Nanobody replacements against a bacterial rhodanese domain-containing protein

The target was a rhodanese domain-containing protein from bacteria, and the sequence used may represent one domain of it: MGKKVQEMLDNANQRVPKVEVNQAMEWMNDGNTVFVDVRSKDAVRDSGLVRGAVHAERGMIEFFADQEHALGKPELKPAKRVVLYCAAGGQAALAGATLLDMGYENVHNLGSFQGWKDAGGEVENP

The binder was a nanobody (VHH) of 119 residues, which started as: QVQLVESGGGLVQAGGSLRLSCTASGRTSSIHLIAWFRQAPGKEREFLATVYWIGGETYYMDSVKGRFTISRDKGKNTVYLQMDSLKPEDTAVYYCTALSLGGSAKFYWGQGTQVTVSS

Computed backbone of the complex, before any changes:
């Protein structure tokens, strides 16, 4: 029997530090930070996404994160600082914990896309 | 260390249904997710659906959402893909894959099962 979803979320939140939007804005142009949008394709199409973000929806991010996989995204490298966000923050925490298990070293949970927008963060259309 | 065996493929008329099975064996305790892909001749493998092993959450590509259902049998290390309303463009070899996180992270692949949908 596997873990309950709440236990997974509690563990992920302990392992994946939250980052404030203002800090993430400072990181955005530092040349070593990758923003990752784990929301659905429909959500990204309807609202846009963080400028320059990799869209790697939940259910797909594991395939995109493996540098040896045919679907691997070159922007997602274990040594990069990865800042994940979703609609409400829970999916970003779970995805972040998975990236840590896959060998990523510097993974942060930004929380919600709406929080980014409310703080004046840059967005783009897909 | 993880072996996956697909079954349930075959020939079916357009509009029909098939249920594919993917049974895992070996070091199954560290499986994180199982997913289905398909590959038509001359094309790249296409992601279809994922089920997470702990929690049971599912995700689908838009092209199959509403027609395909992924599910798991907790006690049998088996994942199913129920495919309804099949179309000729669904003709492909269907593969399951598992991501294992025991030790180093690794994907394992089955050998595939052929699905052919006649018009």
């Amino acid at each position: 029997m596997g873990k309950k979803v709440q236990e997974m979320l509690d563990n992920a939140n302990q392992r994946v530090p939250k980052v404030e939007v203002n800090q993430a804005m400072e990181w955005m142009n530092d040349g070593n930070t990758v923003f990752v949008d784990v929301r659905s394709k429909d959500a990204v199409r309807d609202s846009g996404l963080v400028r320059g973000a990799v869209h790697a929806e939940r259910g797909m991010i594991e395939f995109f994160a493996d540098q040896e996989h045919a679907l691997g995204k070159p922007e997602l490298k274990p040594a990069k600082r990865v800042v994940l966000y979703c609609a409400a923050g829970g999916q970003a925490a779970l995805a972040g914990a998975t990236l840590l298990d896959m060998g990523y070293e510097n993974v942060h949970n930004l929380g919600s896309f709406q929080g980014w927008k409310d703080a004046g963060g840059e967005v783009e259309n897909p | 260390q993880v072996q996956l065996v697909e079954s349930g493929g075959g020939l079916v008329q357009a509009g029909g249904s098939l249920r594919l099975s993917c049974t895992a064996s070996g070091r199954t305790s560290s499986i994180h997710l199982i997913a289905w892909f398909r590959q038509a001749p001359g094309k790249e493998r296409e992601f279809l659906a994922t089920v997470y092993w702990i929690g049971g959450e599912t995700y689908y590509m838009d092209s199959v959402k509403g027609r395909f259902t992924i599910s798991r049998d907790k006690g049998k290390n088996t994942v199913y893909l129920q495919m309804d309303s099949l179309k000729p463009e669904d003709t492909a070899v269907y593969y399951c894959t598992a991501l294992s996180l025991g030790g180093s992270a690794k994907f394992y692949w089955g050998q595939g099962t052929q699905v052919t949908v006649s018009s």

The site on the target centred on a loop from Glu57 to Met60 and the helical residues Glu62 and Phe63 just after it. Around these lay Asp66, His69 and Leu71 in loops, and Met8, Thr98, Asp101 and Met102 in helices. All structures and effects here came from comparing computer predictions of the interface, and none was measured. Each mutant was compared with the parent sequence, meaning the best design up to that point.

The first mutant changed binder isoleucine 54 to aspartate and phenylalanine 107 to aspartate. Ile54 in CDR2 had touched target Gly2, Lys3 and Met8, while Phe107 in CDR3 had rested against target Glu62, Phe63, Asp66 and His69. Predicted affinity was far lower, and no reliable pose emerged. Two hydrophobic contacts had been traded for charges, and Asp107 would probably have been repelled by the nearby target carboxylates.

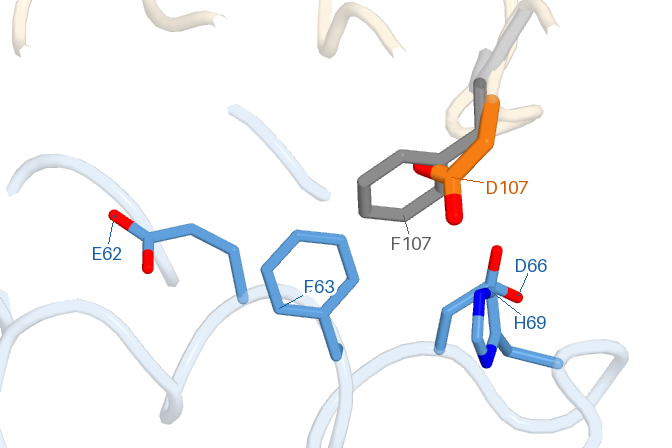
Phenylalanine 107 to aspartate, laid onto the parent's pose, with the old side chain gray, the new one orange, and target Glu62, Phe63, Asp66 and His69 blue. Each close-up shows one of several predicted models, with close polar atoms joined by dashes; the text follows the consensus of the predictions, so the two can differ.

Next, in CDR2, came threonine 50 to leucine and tyrosine 52 to tryptophan. Both old residues had hydrogen bonded to the backbone of target Gly59, and Tyr52 also to target Arg58 and Glu62. The mutant was predicted to bind much more weakly and could not be placed with confidence. Losing both hydroxyls while adding bulk probably spoiled a close polar fit against the target loop.

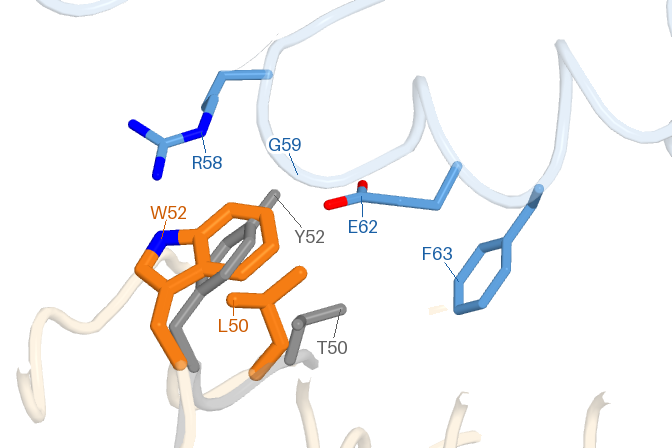
Tyrosine 52 to tryptophan and threonine 50 to leucine, with target Arg58, Gly59, Glu62 and Phe63.

The third mutant combined binder serine 29 to aspartate with glycine 55 to aspartate. Ser29 in CDR1 had made no consistent contact, and Gly55 in CDR2 had only grazed target Val5. Predicted binding was reduced, and the pose became uncertain. Such sparse contacts did not explain the loss.

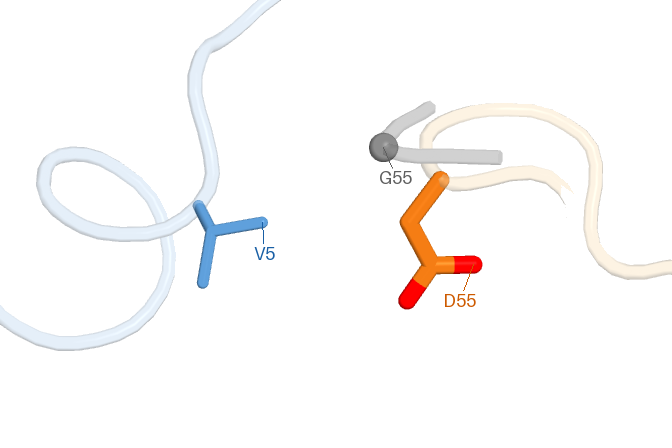
Glycine 55 to aspartate, with target Val5.

Binder tyrosine 52 to serine was then paired with phenylalanine 107 to tryptophan. Both old rings had touched target Glu62, with Tyr52 also reaching Arg58 and Gly59, and Phe107 reaching Phe63, Asp66 and His69. The result was a large predicted loss, with no dependable pose. Serine was probably too short to reach the tyrosine's partners, and tryptophan may have crowded its surroundings.

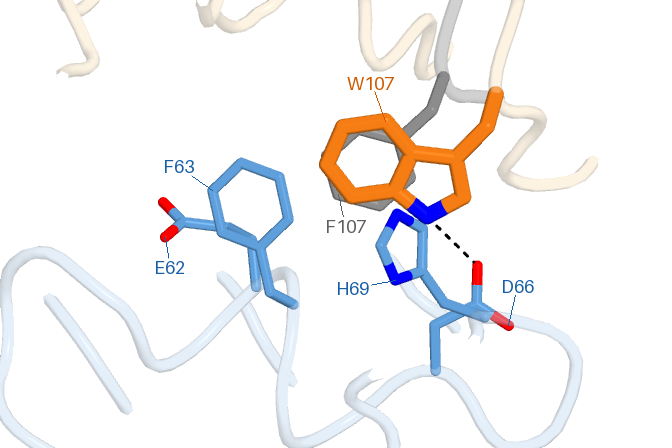
Phenylalanine 107 to tryptophan, with target Glu62, Phe63, Asp66 and His69.

The fifth mutant carried binder serine 29 to aspartate and tyrosine 59 to phenylalanine. Ser29 had no steady partner, whereas Tyr59 in CDR2 had lain against target Arg58 and Gly59. Predicted affinity was higher, and this mutant replaced the starting design as the parent sequence. Asp29 still made no steady contact, but Phe59 now met target Glu57, Gly59 and Met60. Without its hydroxyl, the ring may have settled more easily beside the nonpolar methionine, although the two replacements were not tested separately.

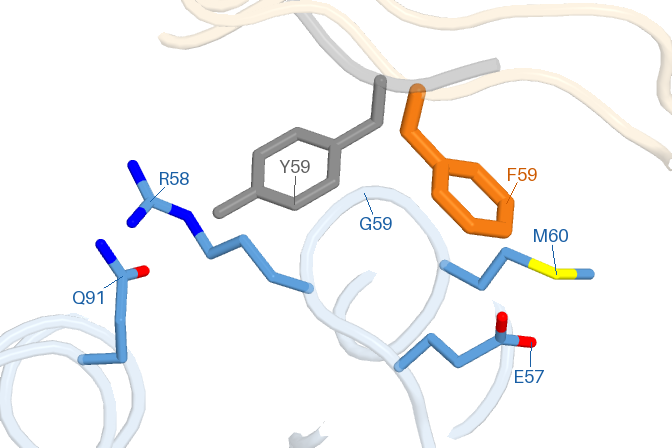
Tyrosine 59 to phenylalanine, with target Glu57, Arg58, Gly59, Met60 and Gln91.

The sixth mutant introduced binder glutamate 57 to tyrosine and leucine 101 to phenylalanine. Glu57 in CDR2 had formed a salt bridge with target Arg58, and Leu101 in CDR3 had touched target Asp101. It was predicted to bind more weakly and was not kept. Tyr57 lay against Arg58 without the salt bridge, and Phe101 reached target Met102 as well as Asp101. Binder Ile54 picked up target Lys3, Tyr52 shifted its backbone hydrogen bond from target Gly59 to Arg58, and both Thr50 and Tyr52 lost their packing against Gly59. This loosening at the loop may have outweighed the added contacts.

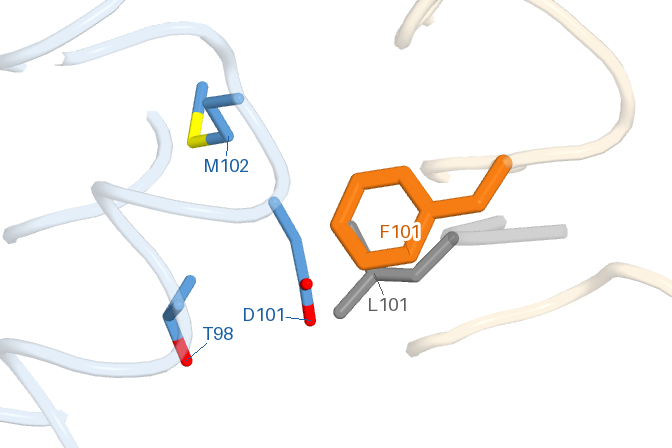
Leucine 101 to phenylalanine, with target Thr98, Asp101 and Met102.

Binder leucine 33 to glutamate followed, together with phenylalanine 107 to tryptophan. Leu33 in CDR1 had leaned on target Glu62, which Phe107 had also touched along with Phe63, Asp66 and His69. Predicted binding was sharply reduced, and no trustworthy complex was obtained. A carboxylate beside Glu62 was a likely source of repulsion, and the larger ring may again have fitted poorly.

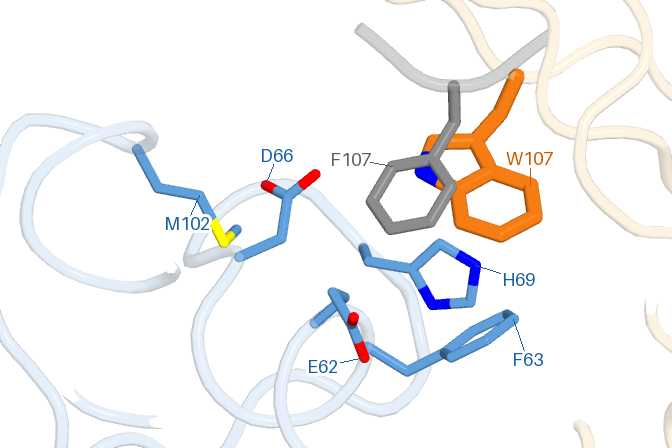
Phenylalanine 107 to tryptophan, with target Glu62, Phe63, Asp66, His69 and Met102.

The eighth mutant changed binder threonine 50 to asparagine and phenylalanine 59 to methionine. Thr50 had hydrogen bonded to the backbone of target Gly59, and Phe59 had covered target Glu57, Gly59 and Met60. Predicted affinity was much lower, and the binding orientation was unresolved. Asparagine can hydrogen bond, but perhaps not with threonine's geometry, and a flexible methionine may have been a poor substitute for a flat ring.

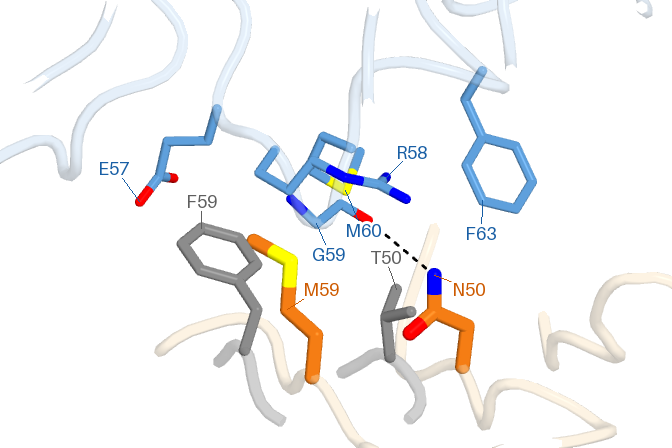
Phenylalanine 59 to methionine and threonine 50 to asparagine, with target Glu57, Arg58, Gly59, Met60 and Phe63.

In CDR1, leucine 33 to asparagine was combined with alanine 35 to arginine. Leu33 had contacted target Glu62, and Ala35 had sat against target Phe63. A large predicted loss followed, with no reliable placement. In the starting complex, binder Phe37, Phe47 and Phe107 also surrounded Phe63, so a long, charged arginine probably intruded on a hydrophobic pocket. Asparagine may have weakened the packing at its edge.

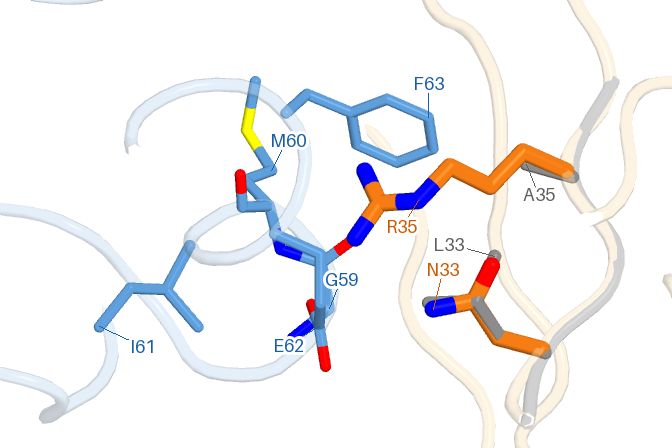
Alanine 35 to arginine and leucine 33 to asparagine, laid onto the parent's pose, with target Gly59, Met60, Ile61, Glu62 and Phe63.

The tenth mutant had binder glycine 55 to phenylalanine and phenylalanine 107 to histidine. Gly55 had no lasting contact in the parent sequence, while Phe107 lay among target Glu62, Phe63, Asp66 and His69. This design was predicted to bind far more weakly, and its pose was too uncertain to interpret. The smaller, more polar histidine may have packed less well there, though a contribution from Phe55 could not be excluded.

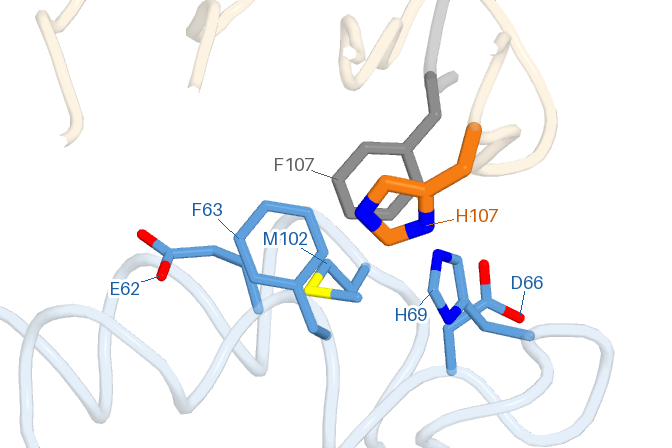
Phenylalanine 107 to histidine, with target Glu62, Phe63, Asp66, His69 and Met102.

The next replacements were binder tyrosine 52 to alanine and leucine 99 to phenylalanine. Tyr52 had hydrogen bonded to target Arg58, Gly59 and Glu62, and Leu99 in CDR3 had touched the same glutamate. Predicted binding was greatly reduced, leaving no credible pose. Alanine offered no polar group in place of the hydroxyl, and the bulkier Phe99 may have crowded Glu62.

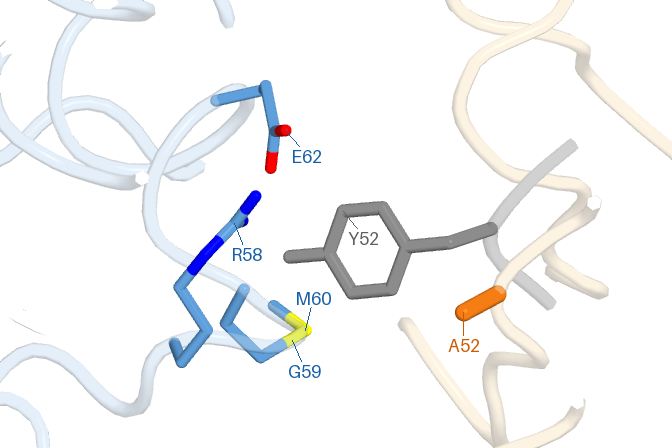
Tyrosine 52 to alanine, with target Arg58, Gly59, Met60 and Glu62.

The twelfth mutant joined binder leucine 33 to alanine with phenylalanine 107 to isoleucine. Both old side chains had bordered target Glu62, and Phe107 also Phe63, Asp66 and His69. Predicted affinity fell steeply, and the nanobody had no well-defined position. Both new residues were nonpolar but smaller, which suggested that size and shape mattered at one or both positions, beyond hydrophobicity alone.

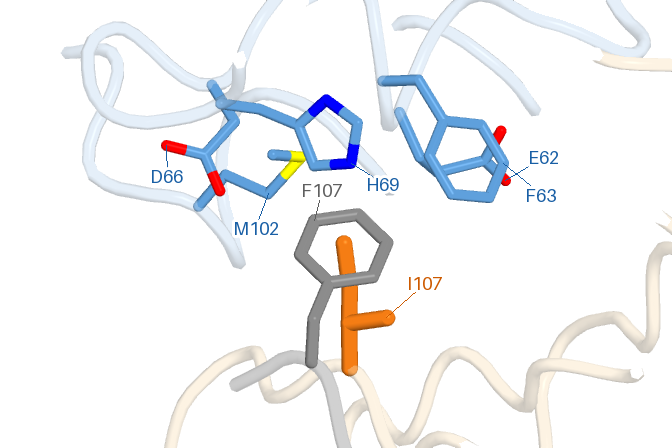
Phenylalanine 107 to isoleucine, with target Glu62, Phe63, Asp66, His69 and Met102.

In CDR2, glycine 55 to tyrosine came with glutamate 57 to tyrosine. Gly55 had lacked a steady partner, and binder Glu57 had held the salt bridge to target Arg58. Predicted binding was improved, and both replacements entered the parent sequence. Tyr55 reached target Val5 and Met8, while Tyr57 lay along Arg58. The new hydrophobic contact plausibly made up for the lost salt bridge. Tyr57 had also appeared in the sixth mutant and an aromatic residue at 55 in the tenth, both predicted losses, so the accompanying replacement seemed to matter.

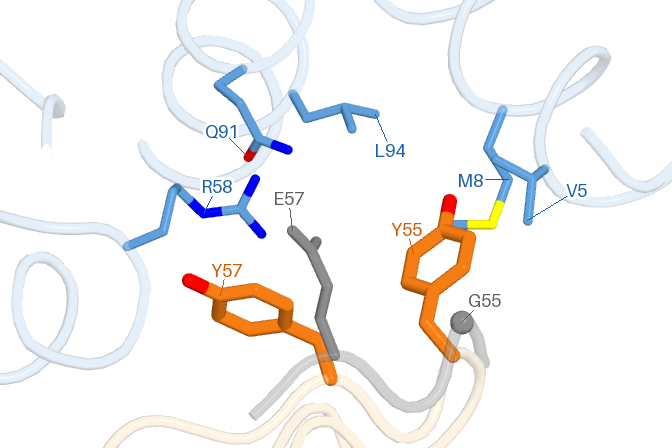
Glycine 55 to tyrosine and glutamate 57 to tyrosine, with target Val5, Met8, Arg58, Gln91 and Leu94.

The fourteenth mutant changed binder tyrosine 52 to lysine and tyrosine 55 to aspartate. Tyr52 had hydrogen bonded to target Arg58, Gly59 and Glu62, and Tyr55 had covered target Val5 and Met8. It was predicted to bind more tightly and became the parent sequence. Lys52 formed a salt bridge with Glu62 and a hydrogen bond to the backbone of Arg58, though it sat near that arginine's positive charge. Asp55 kept contact with Met8 and made a salt bridge with Arg58. Elsewhere, binder Leu33 gained target Phe63 and Leu99 gained target Met102, while binder Thr50 and Met61 lost target Gly59 and Met60, respectively. Lysine probably reached Glu62 in a way that tryptophan, serine and alanine could not, and Asp55 may have offset the neighbouring positive charges. Such cooperation would fit the predicted loss in the third mutant, which had Asp55 without the lysine.

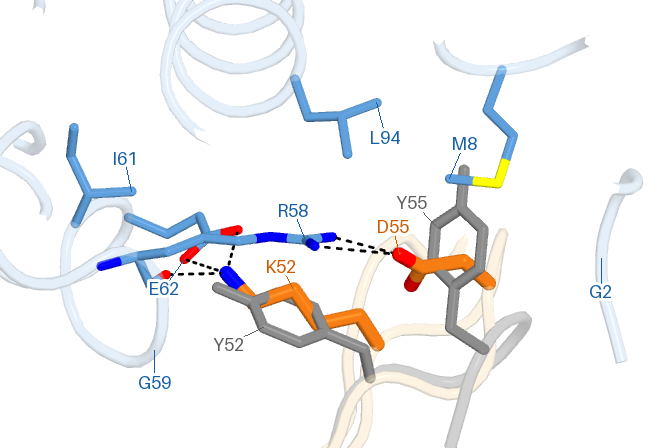
Tyrosine 52 to lysine and tyrosine 55 to aspartate, with target residues including Met8, Arg58, Gly59 and Glu62.

The fifteenth mutant carried binder aspartate 55 to histidine and tyrosine 57 to aspartate. Asp55 had touched target Met8 and paired with target Arg58, against which Tyr57 had also rested. The predicted loss was large, and the parent sequence was retained. His55 still touched Met8 but made no salt bridge, Asp57 found no steady partner, and binder Lys52 lost its hydrogen bond to the Arg58 backbone. Releasing Arg58 was the likely cause, with aspartate at 57 perhaps too short to reach it as the original glutamate had.

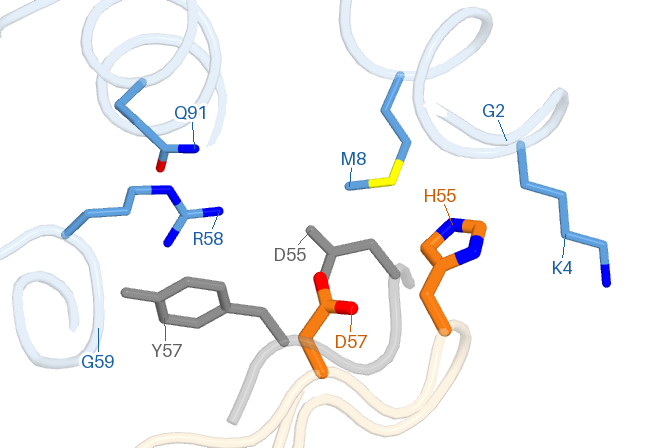
Aspartate 55 to histidine and tyrosine 57 to aspartate, with target residues including Met8, Arg58, Gly59 and Gln91.

The best design overall was the fourteenth mutant, which differed from the start by Asp29, Lys52, Asp55, Tyr57 and Phe59. Its predicted affinity was far higher than that of the starting design, and its interface was modelled with moderate confidence. Its sequence was: QVQLVESGGGLVQAGGSLRLSCTASGRTDSIHLIAWFRQAPGKEREFLATVKWIDGYTFYMDSVKGRFTISRDKGKNTVYLQMDSLKPEDTAVYYCTALSLGGSAKFYWGQGTQVTVSS

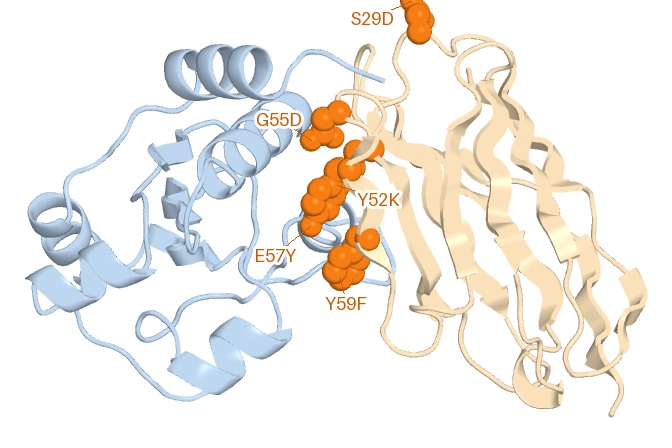
The whole final complex, with the target pale blue, the binder pale orange, and side chains that differ from the start as orange spheres.

The predictions favored a binder whose CDR2 complemented the charges of target Arg58 and Glu62. That meant a long side chain able to donate hydrogen bonds at 52, best as lysine together with aspartate at 55, along with tyrosine at 57 against the arginine and phenylalanine at 59 over target Gly59 and Met60. They also favored keeping a hydrophobic pocket for target Phe63, built from the binder's small Ala35, Leu33, framework Phe37 and Phe47, and Phe107. Around this core, binder His32 hydrogen bonded to target Glu62, Ile54 met target Met8, Leu99 and Ala105 met target Met102, and framework Asp62 paired with target Lys41.

The predictions disfavored charge in the Phe63 pocket, acidic residues beside target Glu62, short or very bulky side chains at binder position 52, and giving up the hold on target Arg58. Every mutant that replaced binder Leu33, Thr50 or Phe107 showed a large predicted loss, although Thr50 no longer touched the target in the best design. Because replacements always came in pairs, these preferences applied more securely to the combinations than to any single residue.